Interviewer: The target is a carboxymuconolactone decarboxylase family protein from Phascolarctobacterium, possibly a single domain of it: RDILNRQERELATVGTLAGIGNVNAQLTSHMRVSMNTGISAEQLQETVRLLDKKAGPATGSNAQRVLDSLLLQK

The starting binder is an 85-residue minibinder: SSSMSKEDEELLIKELKEVVEDPIKEYGNTQVKKKKKKLKKDDDDDDDDEEEIIEKVAKKLIKQAKKKRKILISIALDAVKILRS

Computed backbone of the complex, before any changes:
Amino acid sequence: RDILNRQERELATVGTLAGIGNVNAQLTSHMRVSMNTGISAEQLQETVRLLDKKAGPATGSNAQRVLDSLLLQK
Amino acid sequence: SSSMSKEDEELLIKELKEVVEDPIKEYGNTQVKKKKKKLKKDDDDDDDDEEEIIEKVAKKLIKQAKKKRKILISIALDAVKILRS
Repeated sequence: RDILNRQERELATVGTLAGIGNVNAQLTSHMRVSMNTGISAEQLQETVRLLDKKAGPATGSNAQRVLDSLLLQK
Repeated sequence: SSSMSKEDEELLIKELKEVVEDPIKEYGNTQVKKKKKKLKKDDDDDDDDEEEIIEKVAKKLIKQAKKKRKILISIALDAVKILRS
């Protein structure tokens, strides 16, 4: 029935927050939720790469810092 | 190639237009809350002109985020494609 499942909605949200910028607390939170629903660190890393390509290196670098910080917490 | 049909992609884009609205709203709400907390630190001031200025700045920030809507939808679609690949 739904066109998007929960994982897809979460990763889309991560990409959107990163693309908007200046919401790193929310970005961190949604990356964590994404992993809790089963999204892998590699899939998050691929999302950061697409941000770098489509939104530019400043956006990509910020998303990378947030992801790196999240992965180090565990 | 094995990519999604044109009809399937159009349905995703329609849904993603709705999905991207929540982060834009969350961004706007966050900016308003940050500015209002600063003003409450100067607690002897009930100046309505300051609140009006905050709302104008927040409205401009939301408008700037909405200008990115097309690229944000494109990013969201590519993220979905990562999961479906």

Where do they meet?

Designer: Two binder helices lie across a largely helical site. The first runs from the target's Ile3 and Leu4, past Thr16 and Leu17, to Val23 and Gln26. The second covers target residues including Leu11, Ala12, Ile20 and Leu50, with salt bridges to Glu8 and Lys54. All structures and binding outcomes here are computed predictions, with nothing measured.

Interviewer: The first round is Ala79Val. What does that alanine touch?

Designer: It sits in the binder's second helix, against the target's Leu11. The swap ranks about the same and is not kept. Valine meets the same leucine, so there seems to be room for a little more bulk but no reward for it.

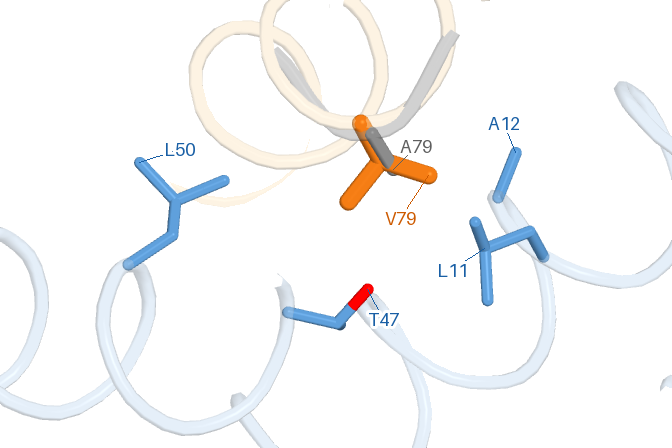
Ala79Val near the target's Leu11, Ala12, Thr47 and Leu50, with the old side chain gray, the new one orange and target residues blue. Each close-up shows one of several predicted models, with close polar atoms joined by dashes; the description keeps to bonds found in a majority of the models.

Interviewer: What about Leu16Gln, in the first helix?

Designer: The leucine rests on the target's Leu4. With glutamine, the design is predicted to bind far more weakly. The new side chain leaves Leu4 for the target's Ala12 and Thr16, hydrogen bonding to Thr13 and Thr16, while neighboring binder contacts rearrange. Those bonds probably cannot repay the loss of hydrophobic packing and the cost of taking a polar group out of water.

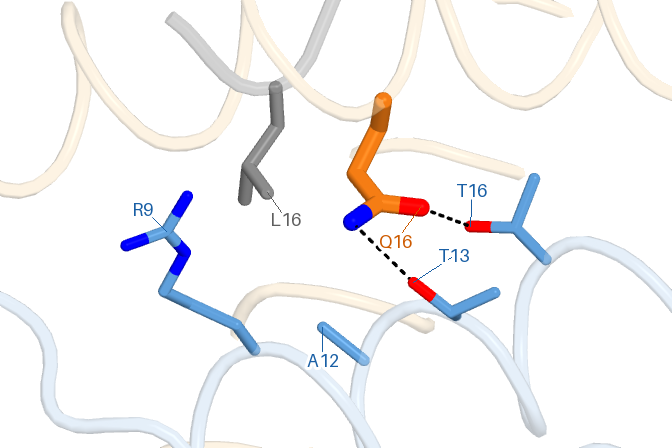
Leu16Gln, with the old binder laid onto the new pose, beside the target's Arg9, Ala12, Thr13 and Thr16.

Interviewer: How does Ala76Phe fare?

Designer: This second-helix alanine faces the target's Ala12, and replacing it ranks far worse. The ring reaches the target's Leu4 as well as Ala12, but the binder's Tyr27 and Leu72 both lose hold of the target's Ile20. The likely trouble is a large group wedged where the helices approach closely.

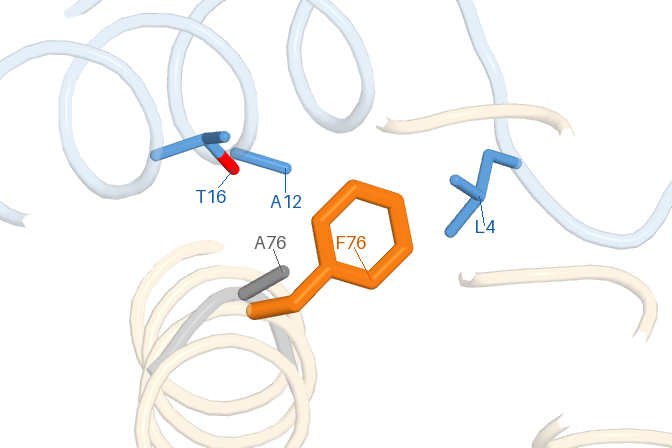
Ala76Phe with the target's Leu4, Ala12 and Thr16.

Interviewer: And its neighbor, with Ile75Leu?

Designer: The isoleucine nestles among the target's Gly15, Leu50, Leu51 and Lys54. Leucine ranks worse, keeping Leu51 and Lys54 but losing Gly15 and Leu50. The two side chains are equal in size but branch at different points, so shape appears to matter here beyond hydrophobicity.

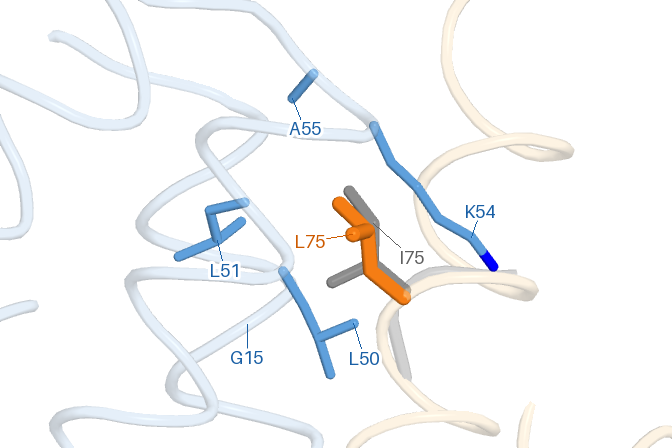
Ile75Leu among the target's Gly15, Leu50, Leu51, Lys54 and Ala55.

Interviewer: Back at position 16, what does Leu16Tyr do?

Designer: The working design still has leucine there, against the target's Leu4. Predicted binding is far weaker with tyrosine, which finds no stable partner on the target. Glutamine and tyrosine both give up Leu4, suggesting that this spot suits a nonpolar side chain of about leucine's size.

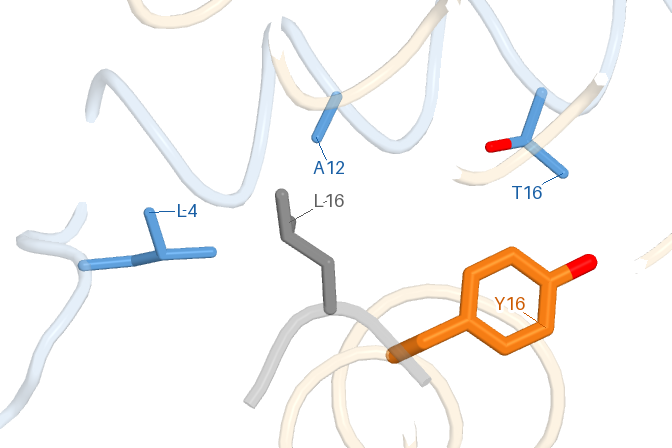
Leu16Tyr with the target's Leu4, Ala12 and Thr16.

Interviewer: What happens with Ile71Glu?

Designer: The isoleucine, in the second helix, leans on the target's Lys54. The ranking is essentially unchanged, and isoleucine stays. Glutamate only grazes the target's Lys54 and Ala55, and forms no salt bridge despite the opposite charge nearby. This position probably contributes little.

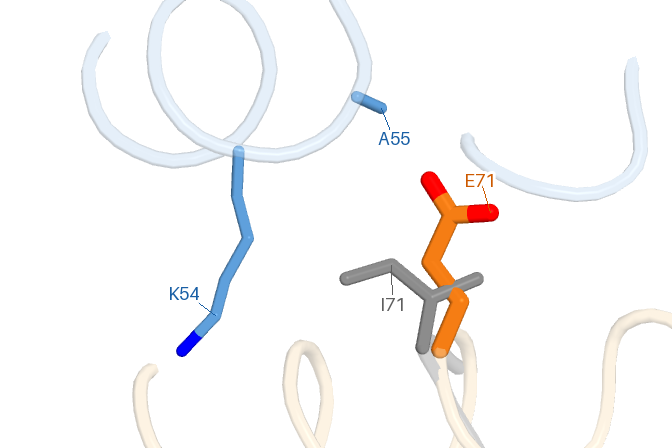
Ile71Glu beside the target's Lys54 and Ala55.

Interviewer: And Gln31Met?

Designer: This first-helix glutamine just brushes Asn22, in a target loop. Methionine ranks about level and is not carried forward. It skims the target's Asn22 and Val23, so one marginal contact seems to replace another.

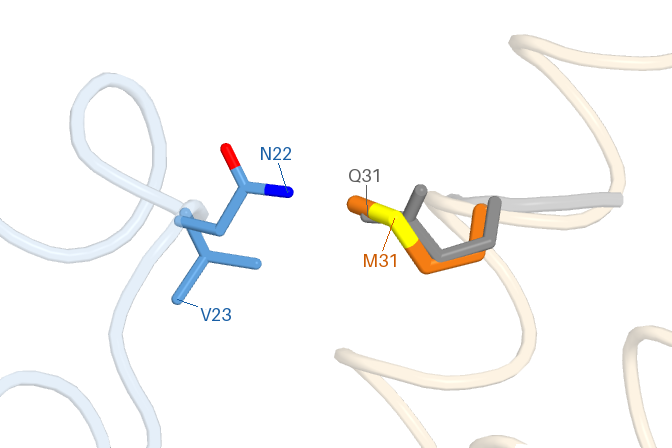
Gln31Met beside the target's Asn22 and Val23.

Interviewer: What comes of Ala65Ser?

Designer: The alanine, in the second helix, makes glancing contact with the target's Ile20. Serine is predicted to bind more weakly. It has no lasting target contact, and the binder's Ile71 comes away from the target's Lys54. Serine generally favors helices less than alanine does, which may contribute, but the contacts offer no clear explanation.

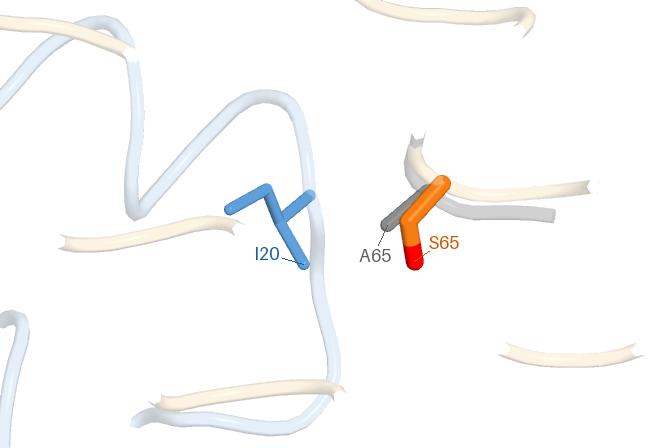
Ala65Ser near the target's Ile20.

Interviewer: How about Ala76Tyr?

Designer: That again replaces the alanine facing the target's Ala12, and the result ranks far worse. Tyrosine touches the target's Ala12 and Thr16 and hydrogen bonds to the threonine. However, the binder's Leu72, Ile75 and Val80 lose their contacts with the target's Ile20, Gly15 and Leu4, respectively. Both aromatic swaps here gain contacts locally while disturbing others, which points to a lack of space.

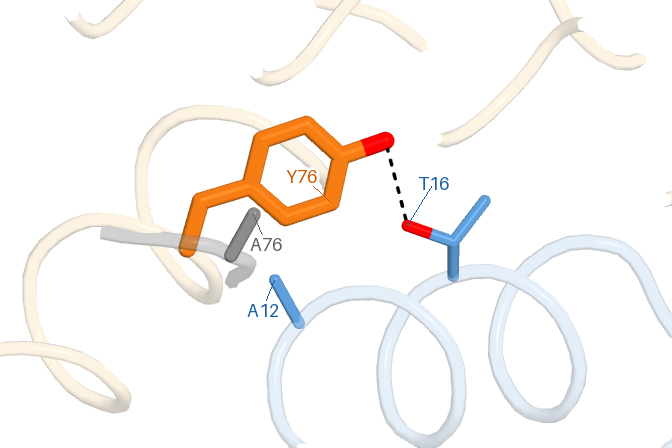
Ala76Tyr with the target's Ala12 and Thr16.

Interviewer: What does Leu72Gly change?

Designer: The leucine extends from the second helix over the target's Thr16, Gly19 and Ile20. Without it, the design is predicted to bind far more weakly. Glycine hardly reaches Thr16, and the binder's Lys68 loses its hydrogen bond to the backbone of the target's Gly19. Removing the side chain presumably leaves a gap, and glycine may also loosen the helix.

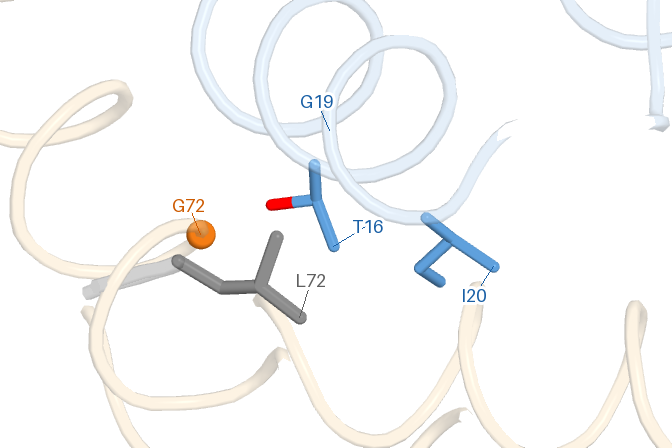
Leu72Gly with the target's Thr16, Gly19 and Ile20.

Interviewer: And Leu72Phe, at the same position?

Designer: Starting from the same leucine over that patch, this swap ranks better and becomes the working design. Phenylalanine covers the same Thr16, Gly19 and Ile20 of the target. Elsewhere, the binder's Glu26 gains a hydrogen bond to the target's His30. The Lys68 bond disappears here too, so its loss alone is unlikely to explain the glycine result. Since the target's Gly19 has no side chain, a broad ring may fill the space above it more completely.

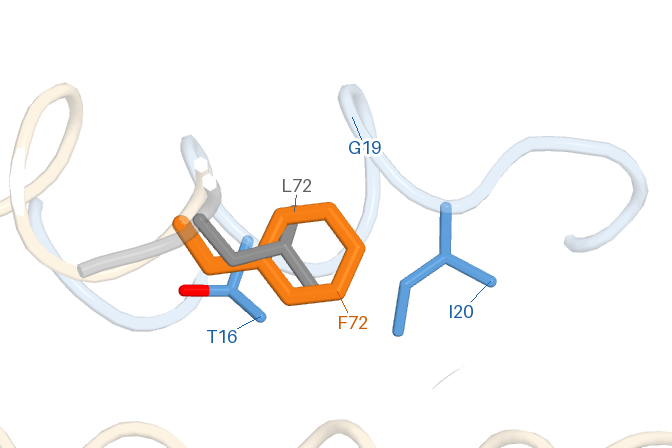
Leu72Phe with the target's Thr16, Gly19 and Ile20.

Interviewer: With Phe72 in place, what does Glu26Ser do?

Designer: The first-helix glutamate lies against the target's Gln26, besides bonding to His30. Serine ranks worse. It only grazes Gln26 and loses the histidine bond, while the binder's Thr30 slips off Gln26 and its Gln31 loses a hydrogen bond to the backbone of the target's Asn22. Serine is probably too short to secure this polar edge.

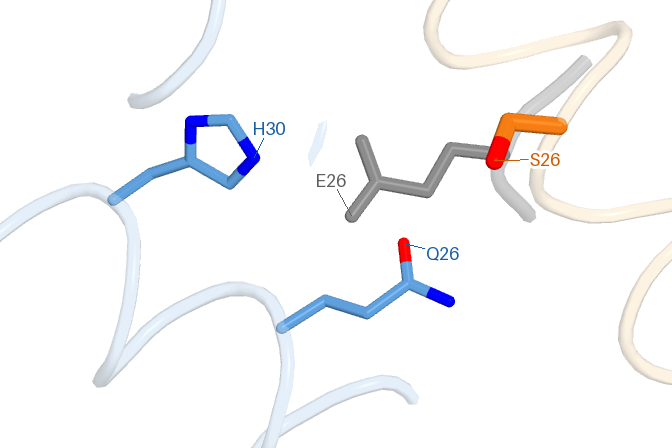
Glu26Ser beside the target's Gln26 and His30.

Interviewer: What about Pro23Ala?

Designer: The proline sits within the first helix, touching the target's Thr13, Thr16 and Leu17. With alanine the design is predicted to bind more tightly, so the working design now carries Ala23 and Phe72. Alanine keeps Thr16 and Leu17, though not Thr13. Farther along the helix, the binder's Asp8 reaches the target's Ile3, and its Glu15 hydrogen bonds to that residue's backbone. Proline cannot donate a backbone hydrogen bond and tends to kink helices, so alanine may let this one settle better along the target.

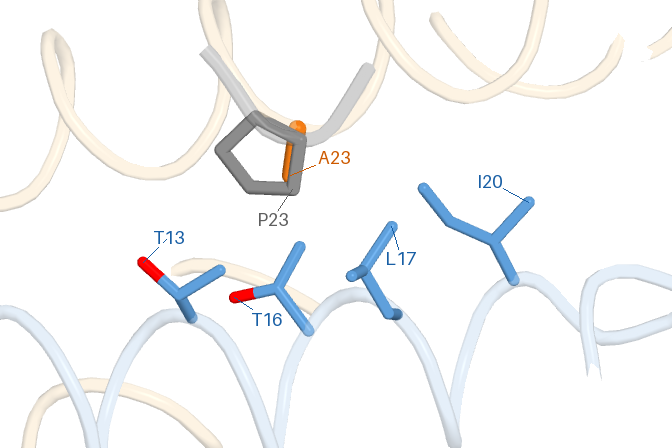
Pro23Ala with the target's Thr13, Thr16, Leu17 and Ile20.

Interviewer: How does Glu50Asp compare?

Designer: This second-helix glutamate has no regular contact with the target. The swap ranks about the same and is set aside. Aspartate makes no such contact either, and little effect is expected from keeping the same charge away from the interface.

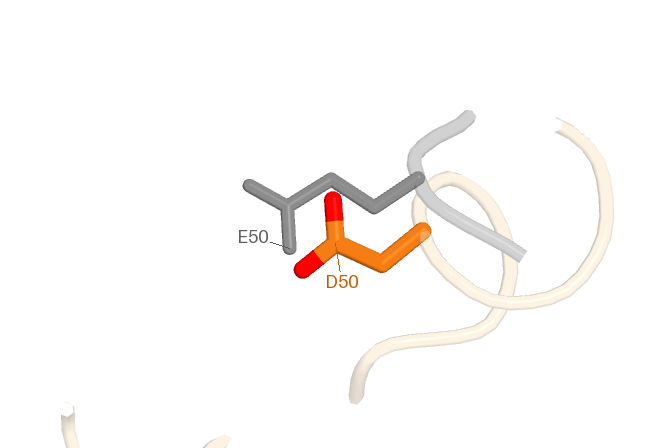
Glu50Asp, with no target residue close enough to be drawn.

Interviewer: And Ala65Gln?

Designer: In the current working design, that alanine has no consistent target contact. Predicted binding hardly changes, so alanine remains. Glutamine reaches the target's Ile20, while the binder's Ile82 loses the target's Leu50. Glutamine suits helices better than serine, which could explain their different outcomes, although they enter different versions of the binder.

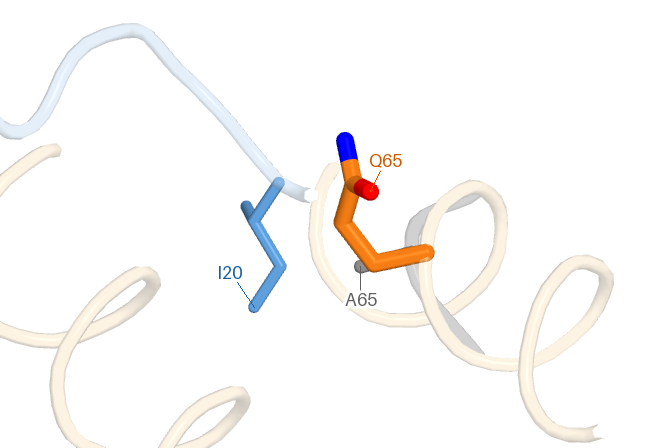
Ala65Gln near the target's Ile20.

Interviewer: What happens with Gln31Gly?

Designer: The glutamine now hydrogen bonds to both the backbone and the side chain of the target's Asn22. Glycine ranks worse and makes no stable contact. Losing those bonds is a plausible cause, as is added flexibility in the helix. Methionine's earlier neutral result fits either reading, since it favors helices and replaces a glutamine that only brushes the loop.

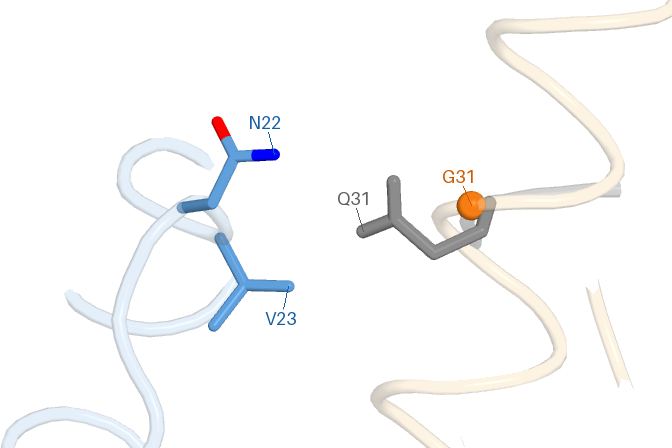
Gln31Gly beside the target's Asn22 and Val23.

Interviewer: Which design comes out best overall?

Designer: The one carrying Leu72Phe and Pro23Ala. It ranks better than the start, and its interface is predicted with confidence. Its sequence is: SSSMSKEDEELLIKELKEVVEDAIKEYGNTQVKKKKKKLKKDDDDDDDDEEEIIEKVAKKLIKQAKKKRKIFISIALDAVKILRS

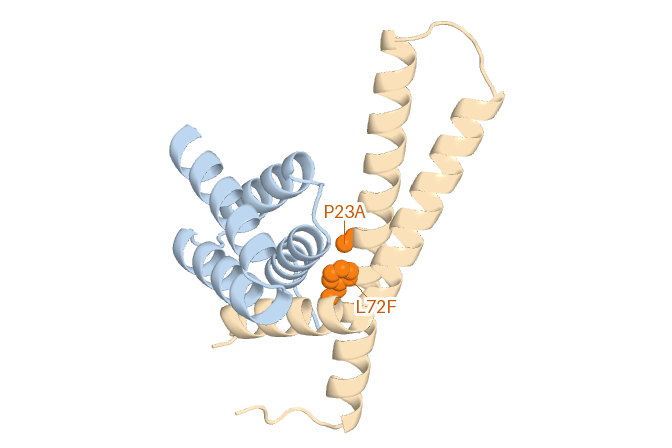
The whole final complex, with the target pale blue, the binder pale orange and the side chains that differ from the start as orange spheres.

Interviewer: So what does this target want from a binder?

Designer: The predictions favor hydrophobic side chains fitted to each spot. On the binder, that means leucine at 16 against the target's Leu4, phenylalanine at 72 over its Thr16, Gly19 and Ile20, and isoleucine at 75 by its Gly15 and Leu50. They favor small residues where the helices come close, with alanine at 76 and alanine over proline at 23. At the polar edge, they favor side chains long enough to hydrogen bond, with binder Glu26 reaching the target's His30 and binder Gln31 reaching its Asn22.

The modelled interface also includes packing by the binder's Leu12, Ile82 and Leu83, and salt bridges from its Glu15, Asp78 and Arg84 to the target's Arg9, Lys54 and Glu8, though no swap tests these. Binder positions 50, 71 and 79 tolerate the swaps tried. The predictions argue against aromatic rings at 76, glutamine or tyrosine at 16, leucine at 75, glycine at 31 or 72, and serine at 26 or 65. They also suggest that a new hydrogen bond is a poor trade when it displaces well-fitted hydrophobic packing.